# Minibinder variants against ribosomal RNA small subunit methyltransferase J

The target is ribosomal RNA small subunit methyltransferase J from Aeromonadales.

Target sequence: MLKIQIEDNSPFKDAALDVMSYIDRHSLKFENELLLKVGQKIVLELSDDSITPLDFEIDLFRDKLLWRLAHSGKNSEAVCRAVIGKTVKPLVFDATAGLGRESIILQSAGCQVYMFERNPVIWLLLKSAMTHAENNTEILSSLKNGLPHLTSLGSVAEQLKNGEKLPEPDVIYYDPMFPQRTKSALVKKDMRVFHEIVGFDQDTTEYANFLLTVAKHHLVVKRPSNEPPLELNLRRSSFVDGKACRFDCYFCGN

Starting binder: SYEELLAFLKAQDDVLVEQDEQLLNRMYEIQEAIDARRRATGGGGRSPDDIRDEAILAILESQLAVVQAQMDITFIQIWDVAEIIHRMN

All structures and outcomes here are computed predictions, and none comes from an experiment.

## The binder's second helix and its neighbors

What do F75W, W79F and D80F do to the starting design? Predicted binding is far weaker, with no reliable pose. Originally, binder Phe75 packs against target Arg81, Gly85 and Val240, Trp79 lies across target Gly85, Lys86, His218, Cys249 and Phe251, and Asp80 pairs with target Lys86. Lost aromatic surface and lost charge could both matter.

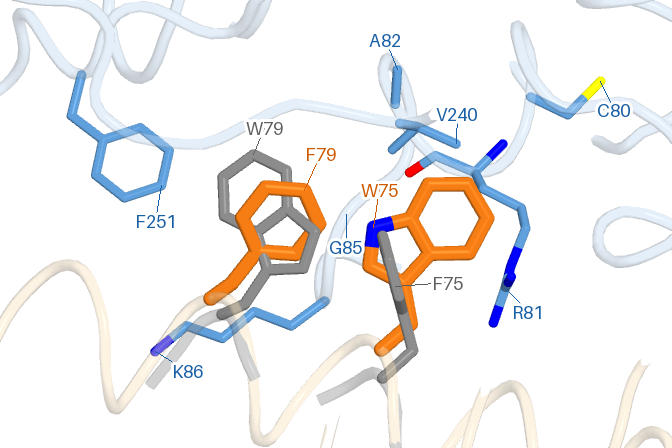
W79F and F75W laid onto the parent's pose, with old side chains gray, new ones orange and target residues, including Arg81, Lys86 and Phe251, blue. Dashes in these pictures mark polar contacts in a single prediction; a bond that most other predictions lack is treated as absent in the text.

How about D20W, M27Y and H86V? This variant also ranks far worse and cannot be placed confidently. Tryptophan cannot reproduce binder Asp20's salt bridge to target Arg81, nor valine the hydrogen bond from binder His86 to target Phe251's backbone. Tyrosine also stiffens binder position 27, where methionine meets target Asn75 and Ser76.

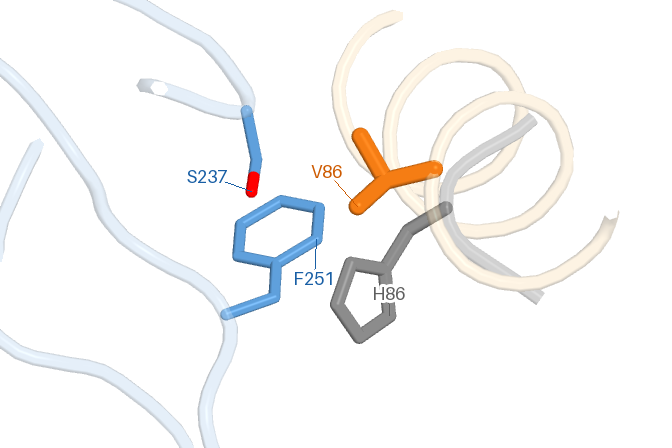
H86V on the parent's pose, near target Ser237 and Phe251.

Where do Q68L, F75H and H86I leave the binder? Far behind in the prediction, its pose uncertain. Binder Gln68 only grazes target Asn75, so the likelier costs are a more polar ring at 75 and a lost hydrogen bond at 86.

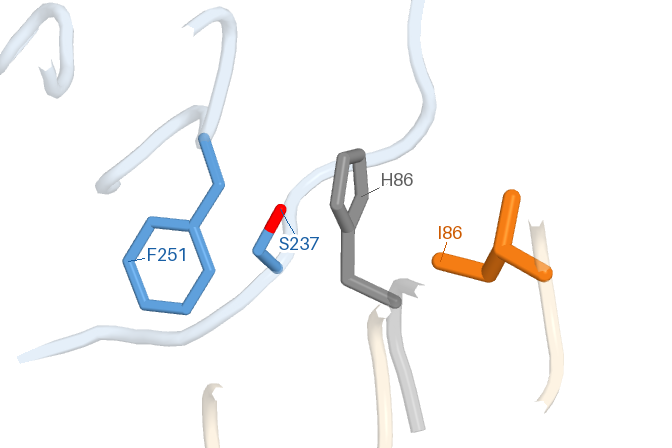
H86I on the parent's pose, near target Ser237 and Phe251.

What follows from W79Y, A82D and N89L? The variant is predicted to bind much more weakly, without a dependable pose. Binder Asn89 hardly reaches target Arg235, but Trp79 and Ala82 both rest on target Phe251. A smaller ring and a charge may suit that nonpolar surface poorly.

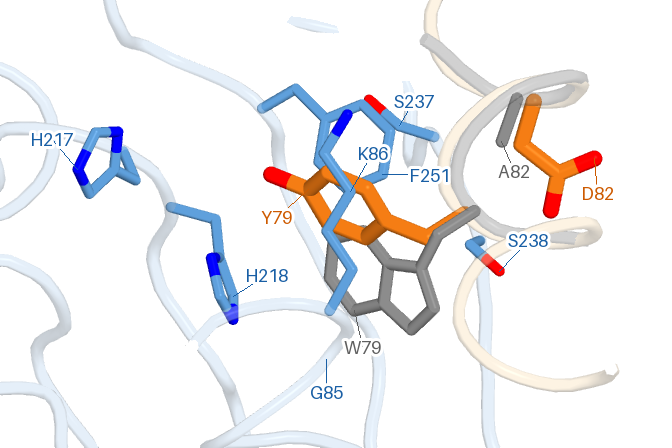
W79Y and A82D on the parent's pose, near target Lys86, His218 and Phe251.

And I76R, E83Q and N89T? They rank far worse, leaving the pose unresolved. Binder Ile76 packs on target Lys86, and Glu83 forms a salt bridge with it. Adding positive charge while removing negative charge plausibly disfavors that lysine.

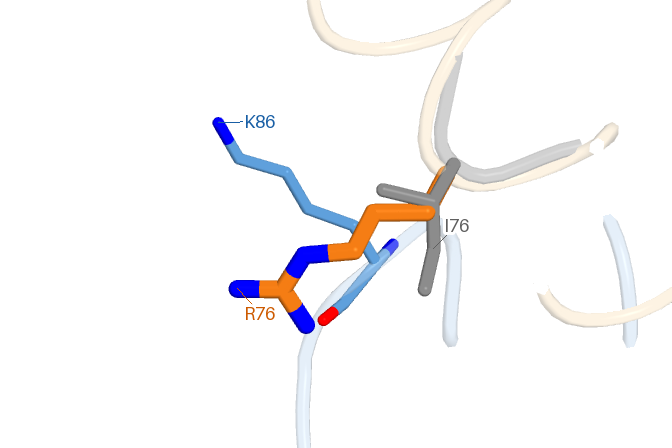
I76R on the parent's pose, beside target Lys86.

## Around the target's Trp67 and Arg81

What happens with D20L, Q68R and F75Y? Predicted binding is far stronger, and this variant becomes the parent. Binder Leu20 trades the Arg81 salt bridge for packing on target Ser76. Binder Arg68 rests on target Ser72 and hydrogen-bonds to target His71's backbone, while Tyr75 adds a hydrogen bond to target Arg81's backbone.

The pose also shifts: binder Asp13 and Glu21 pair with target Arg81 and Arg68, respectively, and binder Lys10 bonds to target Phe239's backbone. This broader engagement of the first helix may explain the gain, though no single mutation can claim it.

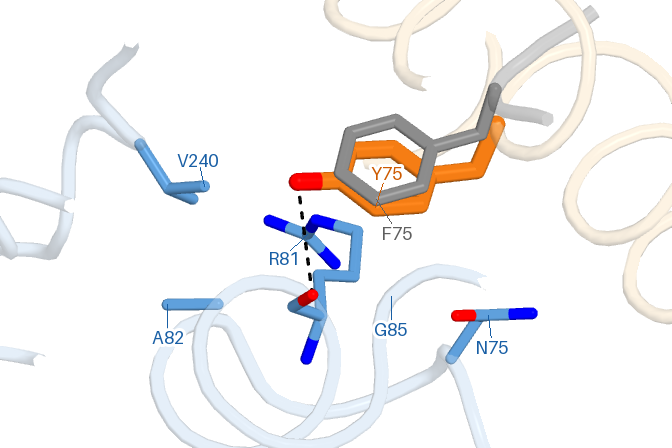
F75Y beside target Asn75, Arg81 and Val240.

How does this parent take L24V, Y28W and N89Y? The variant ranks far worse. Like their predecessors, binder Val24 and Trp28 pack on target Trp67, and they additionally reach target Arg68 and Asp63, respectively. Binder Tyr89 settles on target Arg235. Although binder Asp80 stops packing on target Lys86, the contacts do not explain so large a drop.

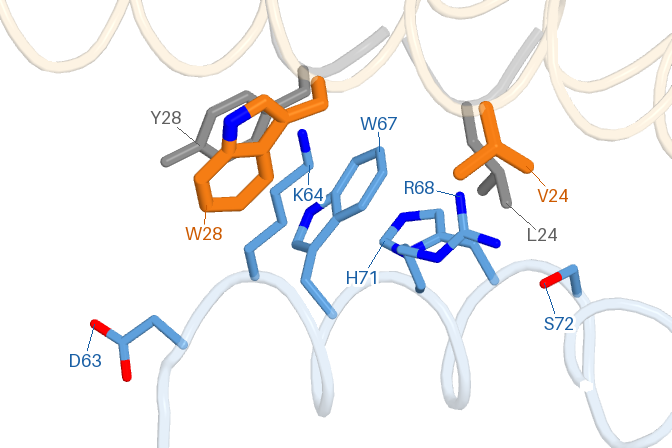
L24V and Y28W around target Lys64, Trp67 and Arg68.

What comes of L24S, W79F and A82Y? The variant is predicted to bind far worse. Binder Ser24 still touches target Trp67, but Phe79 misses target His218, and Tyr82 leaves target Phe251 for Ser238 and Phe239's backbone. Binder Lys10 and Glu21 lose their polar links, suggesting that these size changes unsettle both helices.

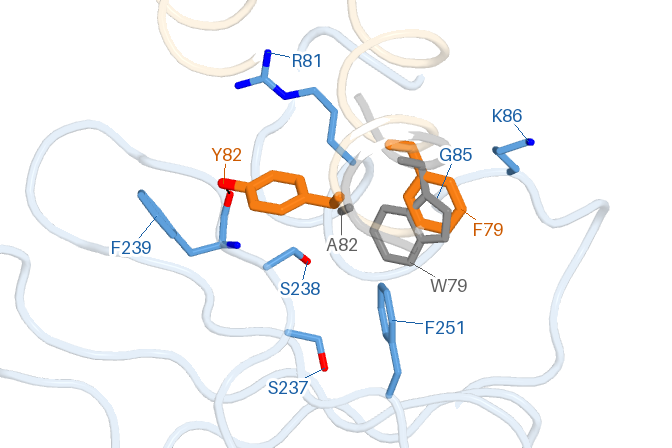
W79F and A82Y near target Lys86, Phe239 and Phe251.

## The interface's edges and the Trp67 patch

What is the effect of V17Q, I85Q and N89D? Predicted binding is weaker. Binder position 17 still only brushes target Arg81, and 85 remains without a steady partner. Binder Asp89 gains a salt bridge to target Arg235, but binder His86 loses its hydrogen bond to target Ser237. An ion pair at a flexible chain end may be worth little.

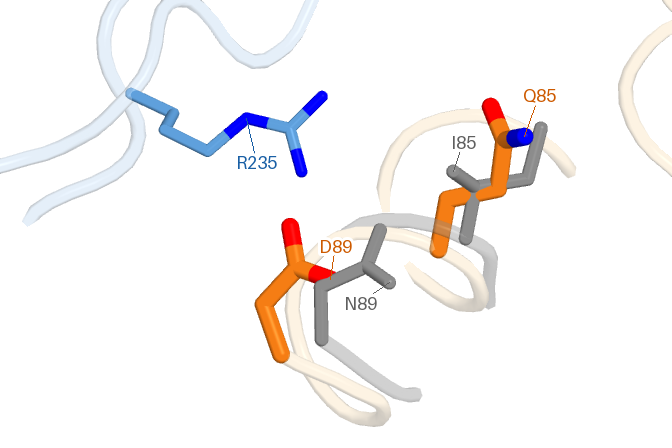
N89D and I85Q, with target Arg235.

How do V17Y, R68L and D80E fare? They come out far behind in the prediction. Binder Tyr17 makes only glancing contact, and Leu68 cannot hydrogen-bond to target His71. Binder Glu80 keeps its charge yet loses target Lys86, so side-chain length may matter there.

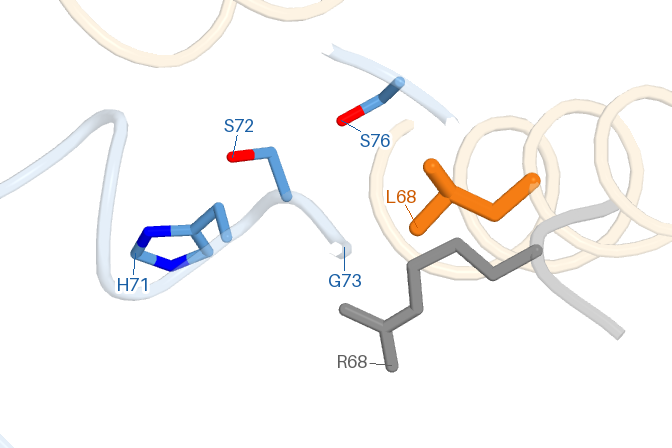
R68L near target His71, Ser72 and Ser76.

What about L24F, E32M and I76V? The ranking is about the same, and the parent stays. Binder Phe24 extends from target Trp67 to Arg68, His71 and Ser72, while position 32 has no steady contact and 76 still skims target Lys86. There appears to be room for a ring at 24, without evident benefit.

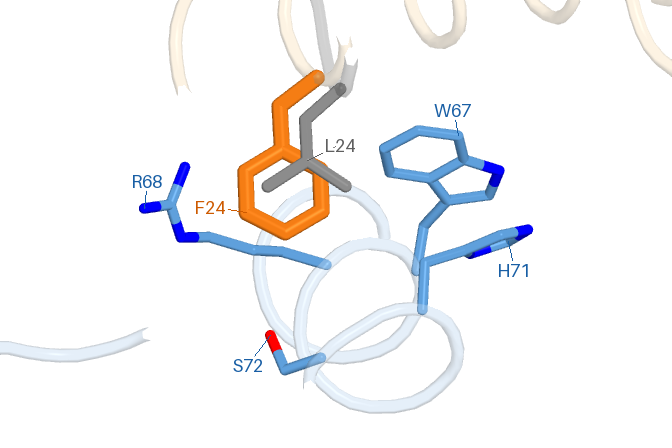
L24F beside target Trp67, Arg68, His71 and Ser72.

What if L24F accompanies E21A and Y75K? This combination ranks far worse and has no trustworthy pose. Since Phe24 was just tolerated, suspicion falls on the other mutations: alanine removes the salt bridge to target Arg68, and lysine brings positive charge toward target Arg81.

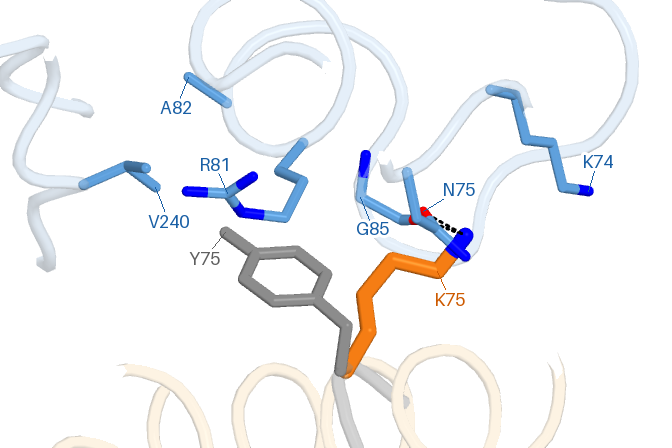
Y75K near target Asn75, Arg81 and Val240.

## The target's His71, Ser76 and Lys86

How does the prediction respond to K10R, Y28R and R68Y? Binding is expected to be much weaker. Binder Arg10 and Tyr68 preserve the backbone hydrogen bonds, and Arg10 adds one to target Ser238. However, binder Arg28 loses target Lys64, Glu21's salt bridge disappears, and binder Met27 and Leu64 leave target His71. Arginine at 28 may fit badly on this positively charged helix.

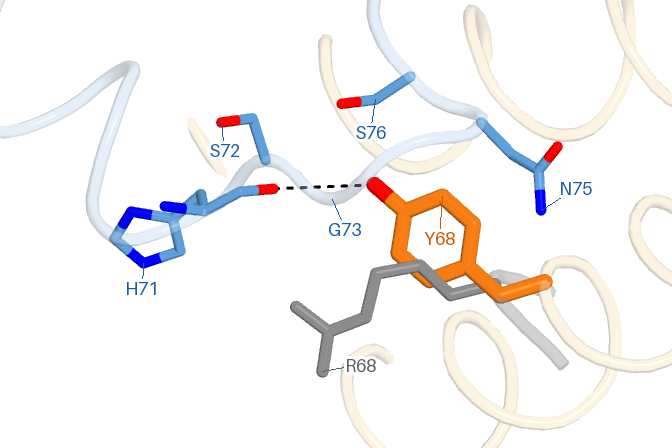
R68Y near target His71, Asn75 and Ser76.

What do D72P, E83D and N89L bring? A far worse ranking, with no convincing pose. Proline removes binder Asp72's hydrogen bond to target Asn75 and may kink the helix. The shorter Asp83 might also struggle to reach target Lys86.

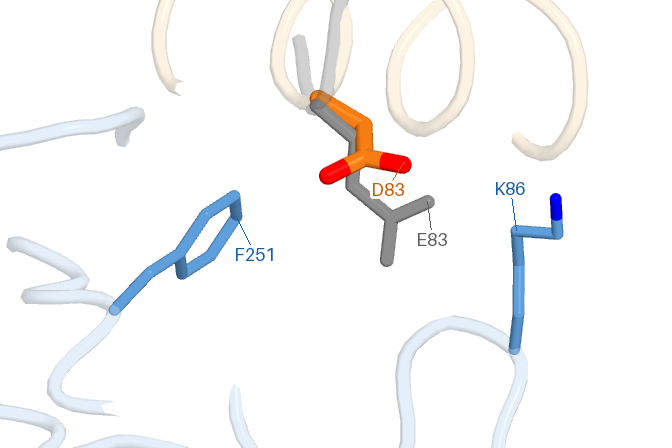
E83D beside target Lys86 and Phe251.

What results from L20F, L24A and Y28A? The variant is predicted to bind far more weakly. Binder Phe20 still packs on target Ser76, but both alanines scarcely reach target Trp67. The Glu21 salt bridge and packing on target His71 also fade, consistent with the first helix losing hydrophobic support.

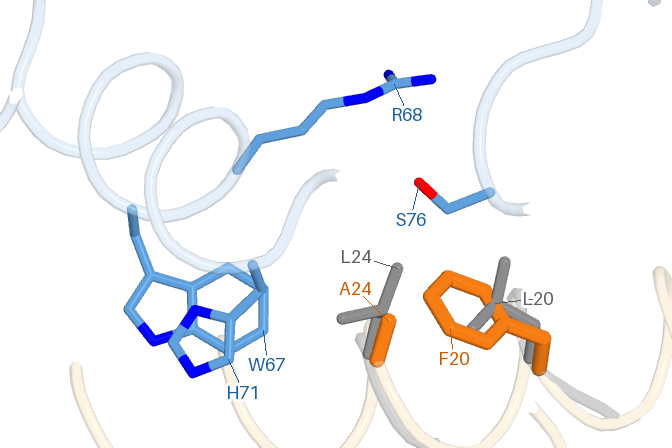
L20F and L24A near target Trp67, His71 and Ser76.

How do L20D, R68N and Y75Q compare with the parent? The variant ranks better and is carried forward. Binder Asp20, restored in the shifted pose, now hydrogen-bonds to target Ser76. Binder Asn68 and Gln75 give up their predecessors' backbone hydrogen bonds, though Gln75 packs on target Asn75 and Arg81. Binder Val17, Leu24 and Met71 gain packing on target Arg81, Ser72 and Asn75, respectively. Smaller polar side chains may let the helices settle more snugly, but their contributions cannot be separated.

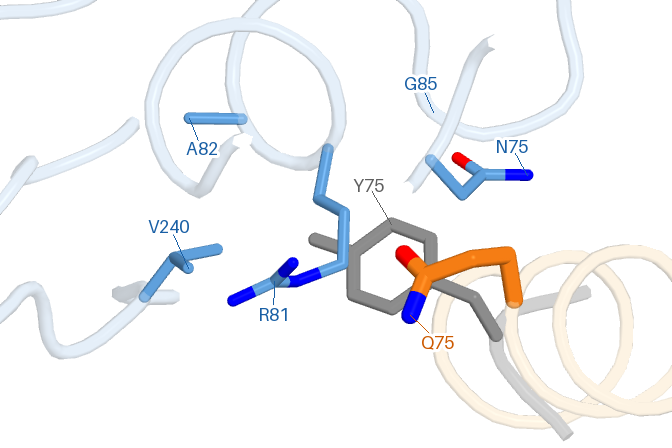
Y75Q beside target Asn75 and Arg81.

## The whole interface

This last variant is the best overall, ranking far better than the start with a confidently predicted interface. It carries Q68N and F75Q, with position 20 back at aspartate.

Final binder: SYEELLAFLKAQDDVLVEQDEQLLNRMYEIQEAIDARRRATGGGGRSPDDIRDEAILAILESQLAVVNAQMDITQIQIWDVAEIIHRMN

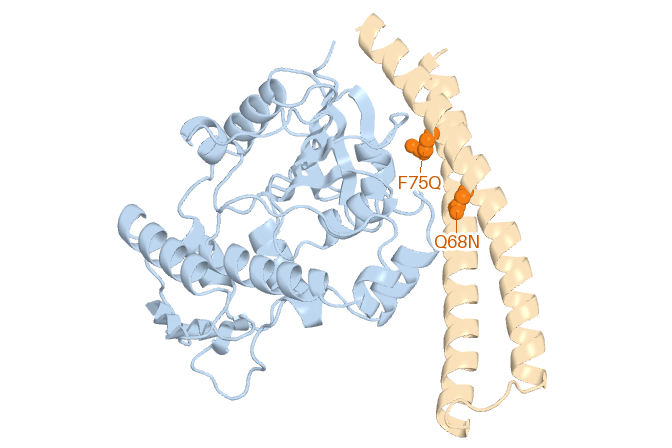
The final complex, with the target pale blue, the binder pale orange and side chains differing from the start as orange spheres.

The predictions favor two nonpolar anchors: binder Leu24, Met27 and Tyr28 on target Trp67, and binder Trp79 with a small Ala82 on target Phe251. Around them, they favor acidic binder residues: Asp13 for target Arg81, Glu21 for target Arg68 and Lys243, and Asp80 and Glu83 for target Lys86. Binder Lys10, Asp20, Asp72 and His86 hydrogen-bond to target Phe239, Ser76, Asn75 and Ser237, respectively, while neutral polar side chains suit binder positions 68 and 75.

They disfavor variants that shrink the anchors, replace His86 with an aliphatic residue, alter the acids at 21, 80 or 83, add positive charge at 28, 75 or 76, or put proline at 72. Because every variant combines mutations, these preferences remain inferences about each position.